The target was an OsmC family protein from Pseudomonadota.

Target sequence: MGPASPEIFIGSLSSCLTHIFLIHAAERQIPLTRLEVEVQADVDVRGGKTGYENIPFYPFNLRYTVDIDTSASEDEIAALHQAVETWCPVLNLIKRPQSLEGKIRYRHVAA

Starting nanobody, numbered sequentially along the chain: QVQLVESGGGSAQPGGSLRLSCAVSGSISNVLIYGWFRQAPGKQRELVARIFSGSGKTNYADSVKGRFTISRDNGWNTVYLQSNSLKPEDSAVYYCNVQYYDFGDKRIKDYWGQGTQVTVSS

All structures and binding effects described here were predicted by computation rather than measured.

The first mutant changed I to M at position 108, in CDR3, and predicted binding was essentially unchanged. The isoleucine had rested against target L22, L32, T33 and R34, with a backbone hydrogen bond to T33. Methionine kept that bond but, of those side-chain contacts, only the one to L32. Elsewhere, the nanobody's own L32 reached target I23, which may have offset the loss. The starting design remained the template.

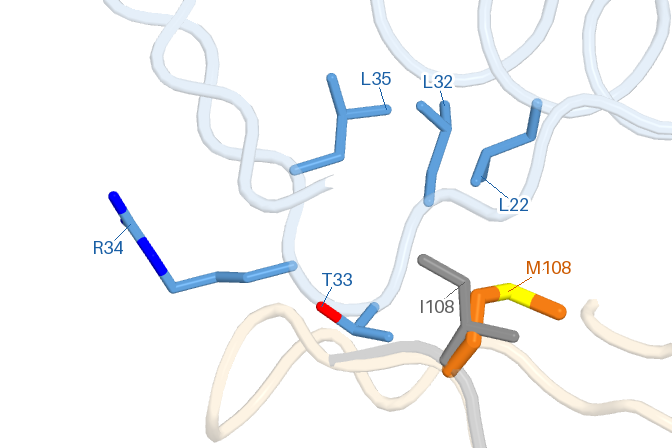
I to M at position 108 beside target L22, L32, T33, R34 and L35, with the old side chain in gray, the new one in orange and target residues in blue. Only one of the repeated predictions is pictured each time, with dashes for its possible hydrogen bonds; the text goes by what most predictions agree on, which may be fewer bonds.

The next mutant combined F to I at position 52, K to R at 57, K to I at 106 and I to V at 108. The modelled interaction became much weaker, and the nanobody could not be placed reliably on the target. In the template, the CDR2 residues F52 and K57 lay by target E27, while K106 and I108 paired through their backbones with a target strand. Both regions changed at once, so no single mutation could be blamed.

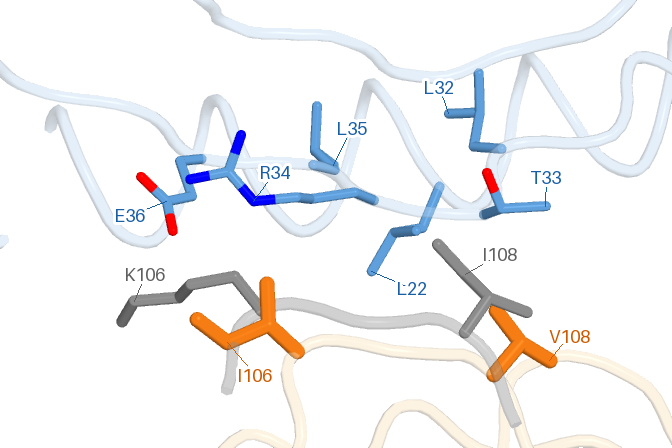
I to V at position 108 and K to I at 106, with target L22 and L32 through E36.

On its own, F to I at position 52 improved predicted binding. Like the phenylalanine, isoleucine sat against A26 and E27 on a target helix. Its neighbors gained contacts: nanobody R50 hydrogen-bonded to the backbone of A26, and K57, previously only grazing E27, now leaned on it and formed a salt bridge. The smaller side chain may have let CDR2 settle more closely against the helix. This mutant became the template.

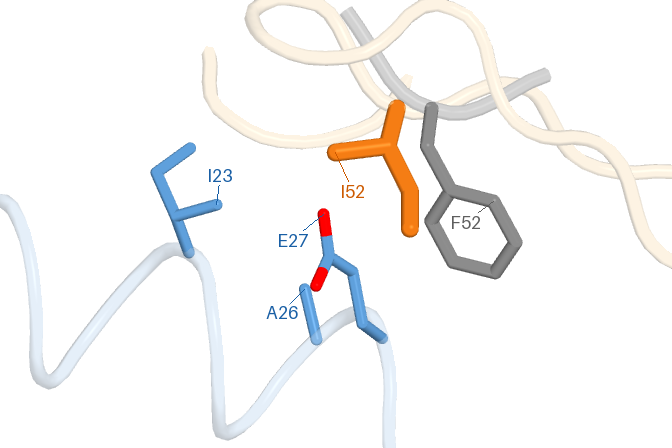
F to I at position 52, with target I23, A26 and E27.

Changing F to L at position 103, in CDR3, made little difference to the modelled interaction. The phenylalanine had touched target T18, whereas the shorter leucine found no consistent partner. That ring contact apparently contributed little, and the template was kept.

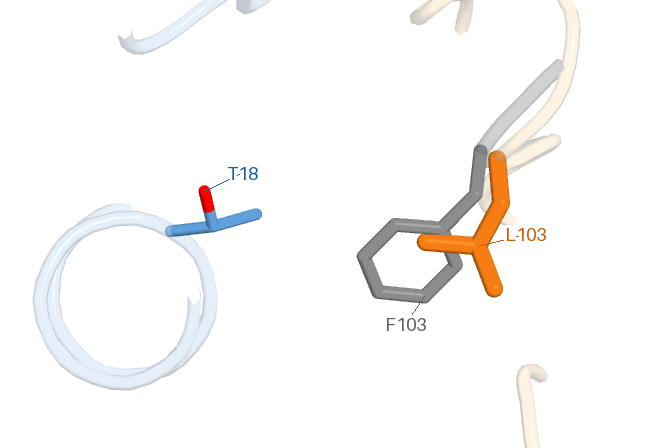
F to L at position 103, with target T18.

A mutant carrying I to M at position 33, R to I at 50, F to N at 103 and R to Q at 107 was predicted to destabilize the complex. M33, in CDR1, lost the contact with target A26, and I50 could not supply arginine's hydrogen bond to that residue's backbone. N103 no longer held target T18, while Q107 gave up a salt bridge to D69 and only skimmed T33 and R34. Nanobody I52 gained a contact with target I23, but the combined losses probably outweighed it. The mutations were not retained.

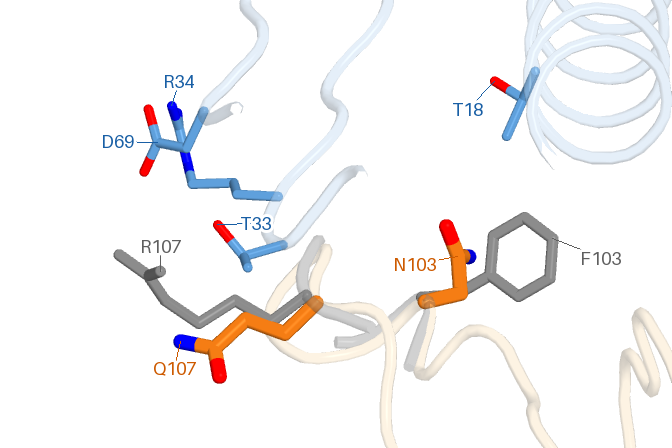
R to Q at position 107 and F to N at 103, with target T18, T33, R34 and D69.

With K to F at position 106, predicted binding stayed about level, and the template did not change. Both residues made a backbone hydrogen bond with target L35 and lay against E36. Because an uncharged ring served as well as lysine, the positive charge seemed dispensable despite the acidic neighbor.

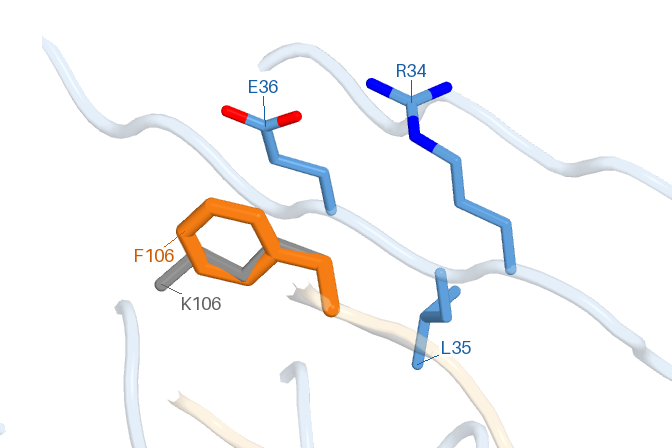
K to F at position 106, with target R34, L35 and E36.

Another mutant joined Y to F at position 101, K to D at 106, R to M at 107 and I to V at 108. Predicted binding was sharply reduced, and no dependable model of the complex emerged. Phenylalanine lacks the hydroxyl with which Y101 could bond to the backbone of target L35, and aspartate would put a negative charge near E36. Methionine cannot form a salt bridge with target D69, and valine offers less nonpolar surface than isoleucine. Any of these might have mattered, and the set was discarded.

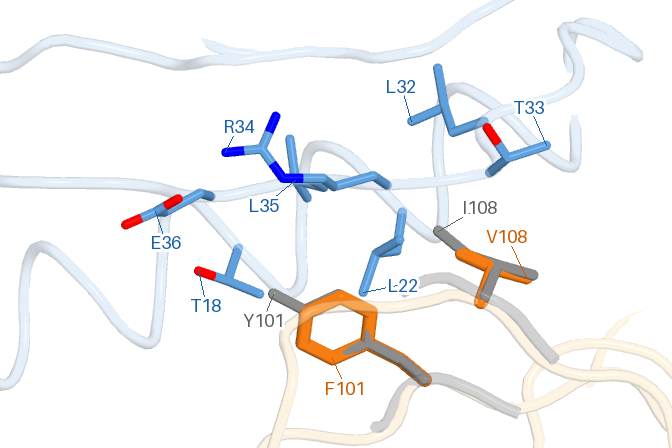
I to V at position 108 and Y to F at 101, with target T18, L22 and L32 through E36.

Trimming K to A at position 106 left the modelled interaction much as it was. Even alanine preserved the backbone hydrogen bond to target L35 and the contact with E36. Together with the phenylalanine result, this suggested that the position worked mainly through its backbone. The template kept its lysine.

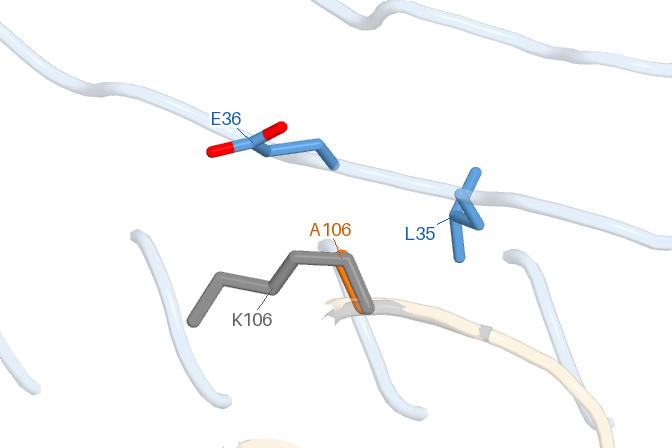
K to A at position 106, with target L35 and E36.

Mutating I to Y at position 108 was predicted to destabilize the complex severely, leaving its arrangement uncertain. Isoleucine had occupied the space between L22 on the target helix and L32, T33 and R34 along the strand. A site that accepted flexible methionine was probably too cramped for a rigid aromatic ring, which could also have disturbed the backbone pairing with T33. Isoleucine was retained.

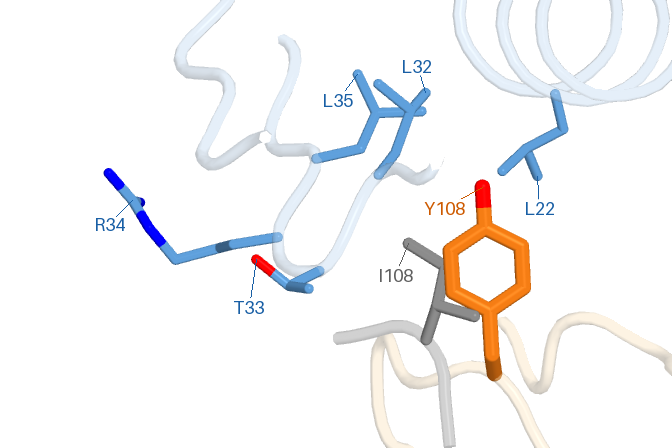
I to Y at position 108, with target L22, L32, T33, R34 and L35.

For R to T at position 107, predicted binding showed no clear change. The arginine had formed a salt bridge with target D69 but also lay against the like-charged R34. Threonine made only glancing contact with T33 and R34, and the contacts of nanobody Y101 with target L35 and of F103 with T18 were also lost. Relief of charge repulsion may have balanced these losses. The template stayed the same.

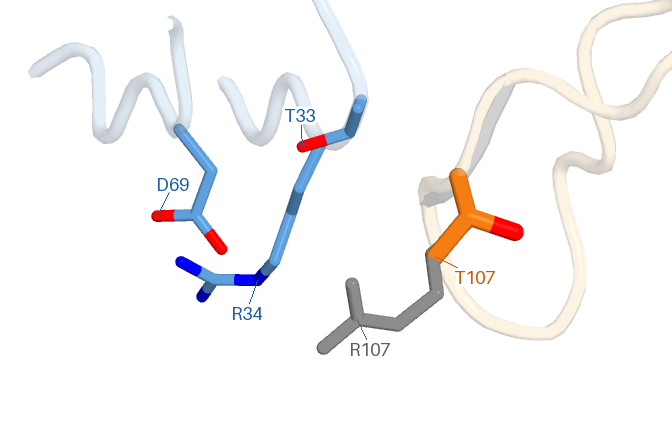
R to T at position 107, with target T33, R34 and D69.

The modelled interaction was far weaker after Y to W at position 101, with no trustworthy placement of the nanobody. Tyrosine had nestled among target T18, L22 and L35 while hydrogen-bonding to the L35 backbone. Tryptophan is wider and carries its hydrogen-bond donor in a different place, so it plausibly could reproduce neither the fit nor the bond. The mutation was dropped.

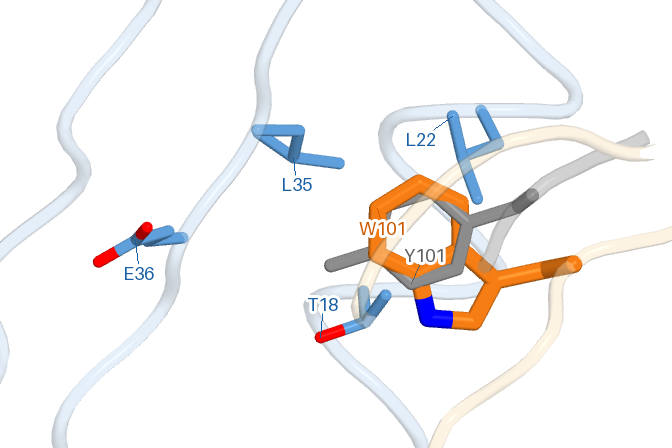
Y to W at position 101, with target T18, L22, L35 and E36.

A further mutant brought together L to P at position 32, I to Y at 52, G to F at 54 and I to R at 108. It greatly reduced predicted binding and yielded no credible bound structure. Proline could have distorted CDR1 where the leucine met target L22. The rings added bulk to CDR2, both beside target A26 and E27 and at a glycine that had no lasting target contact. Arginine would have brought a charge into a largely nonpolar site next to target R34. These effects could not be separated, and the template was kept.

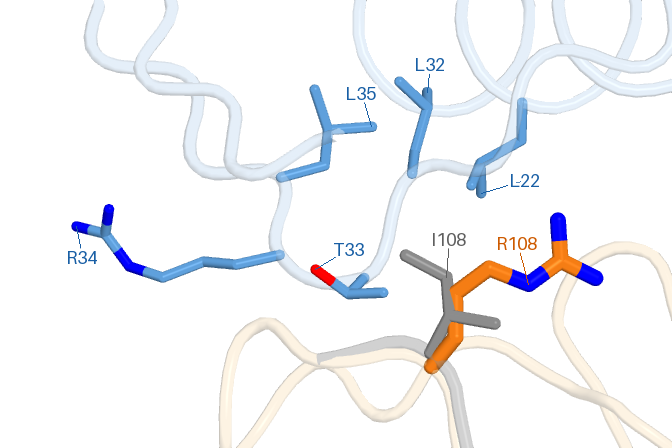
I to R at position 108, with target L22, L32, T33, R34 and L35.

Replacing F with W at position 103 was predicted to stabilize the complex. Tryptophan maintained the contact with target T18 and extended to S15, roughly a turn away on the same helix. Leucine had shown that losing the T18 contact cost little, but the broader indole evidently covered enough additional surface to help. This mutant became the new template.

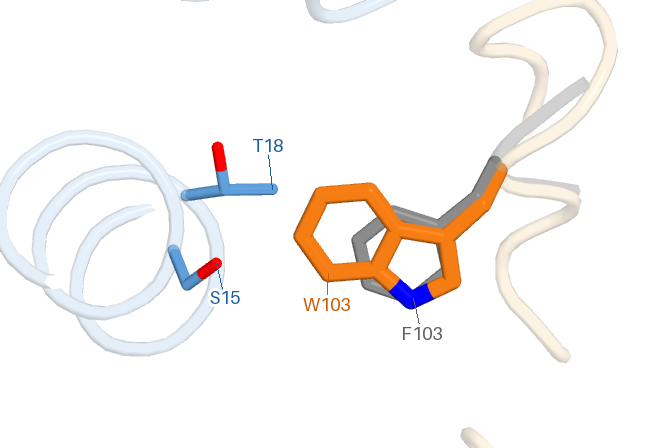
F to W at position 103, with target S15 and T18.

When R to A at position 50 was introduced, the modelled interaction weakened. Alanine was too short to hold any target residue and could not replace arginine's hydrogen bond to the backbone of A26. A new bond from nanobody N59 to target Q29 did not make up the difference. A long hydrogen-bond donor appeared to suit this end of the helix, and R50 was retained.

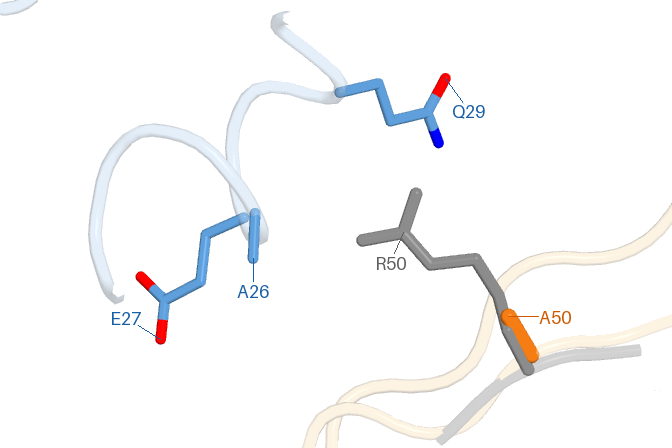
R to A at position 50, with target A26, E27 and Q29.

Combining I to V at position 33, I to V at 52, R to Y at 107 and D to N at 110 improved predicted binding. V33 only brushed target A26, whereas V52 still rested on A26 and E27. Y107 lay against target R34 without the charge repulsion, but also without the salt bridge to D69. Neither residue at 110 engaged the target consistently. Within CDR2, R50 gained a contact with target Q29, S55 a hydrogen bond to E27, and K57 one to the E27 backbone. The smaller valines may have allowed this loop to sit better, although no mutation was isolated. All were carried into the template.

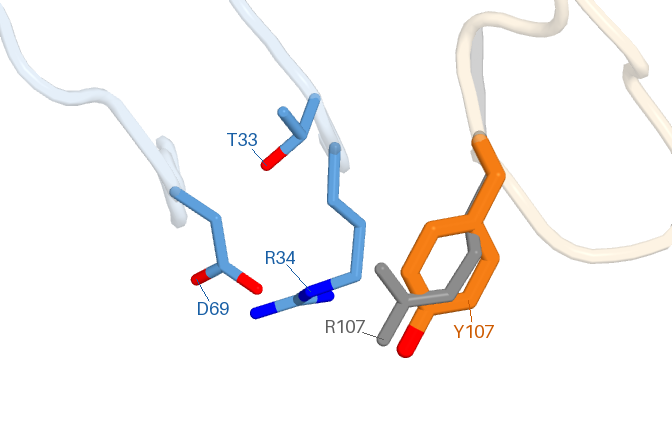
R to Y at position 107, with target T33, R34 and D69.

Reverting Y to R at position 107 had no appreciable effect on predicted binding. Arginine still touched target R34 and restored both the salt bridge to D69 and the nearby like charge, which perhaps cancelled. The preceding gain therefore probably arose among the mutations at 33, 52 and 110. The template kept tyrosine.

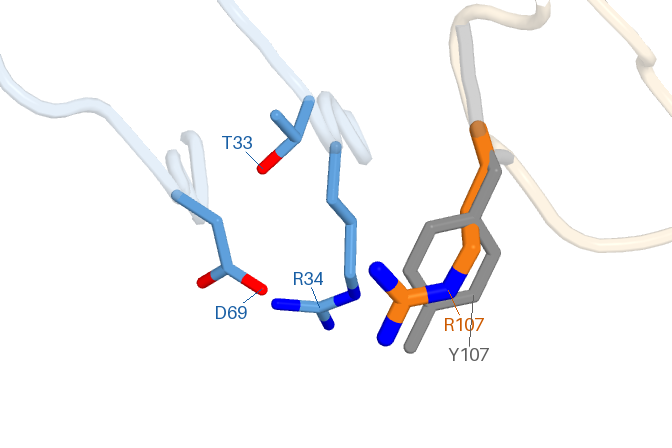
Y to R at position 107, with target T33, R34 and D69.

The best design overall differed from the start by V33, V52, W103, Y107 and N110. Its interface was modelled with confidence, and its predicted binding was much improved.

Final sequence: QVQLVESGGGSAQPGGSLRLSCAVSGSISNVLVYGWFRQAPGKQRELVARIVSGSGKTNYADSVKGRFTISRDNGWNTVYLQSNSLKPEDSAVYYCNVQYYDWGDKYIKNYWGQGTQVTVSS

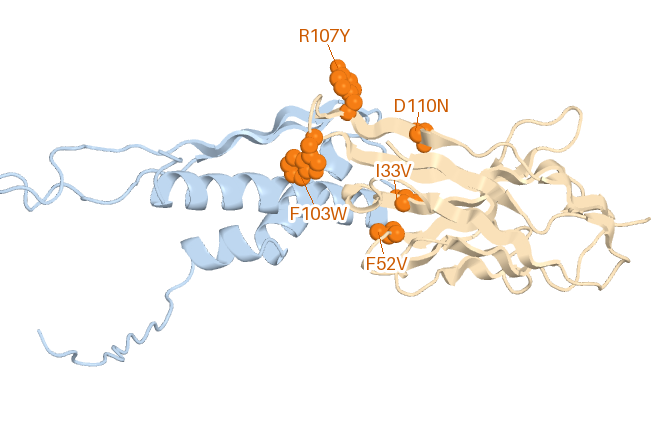
The whole final complex, with the target in pale blue, the nanobody in pale orange and side chains that differ from the start as orange spheres.

Overall, the predictions favored a CDR3 that paired with the target strand, through backbone bonds from position 106 to L35 and from 108 to T33, while covering the adjacent helix. They favored tyrosine at 101, against target T18 and L22, an aliphatic residue such as isoleucine at 108, and tryptophan at 103 to span target S15 and T18. Positions 106 and 107 were permissive, and neither needed a positive charge. In CDR2, the preferred arrangement placed a compact branched residue at 52 against target A26 and E27, with R50, S55 and K57 supplying hydrogen bonds to those residues. The clearest changes to avoid were tryptophan at 101, tyrosine at 108 and loss of the long polar side chain at 50. Valine and arginine at 108 appeared only in poorly performing combinations, so they remained suspect rather than excluded.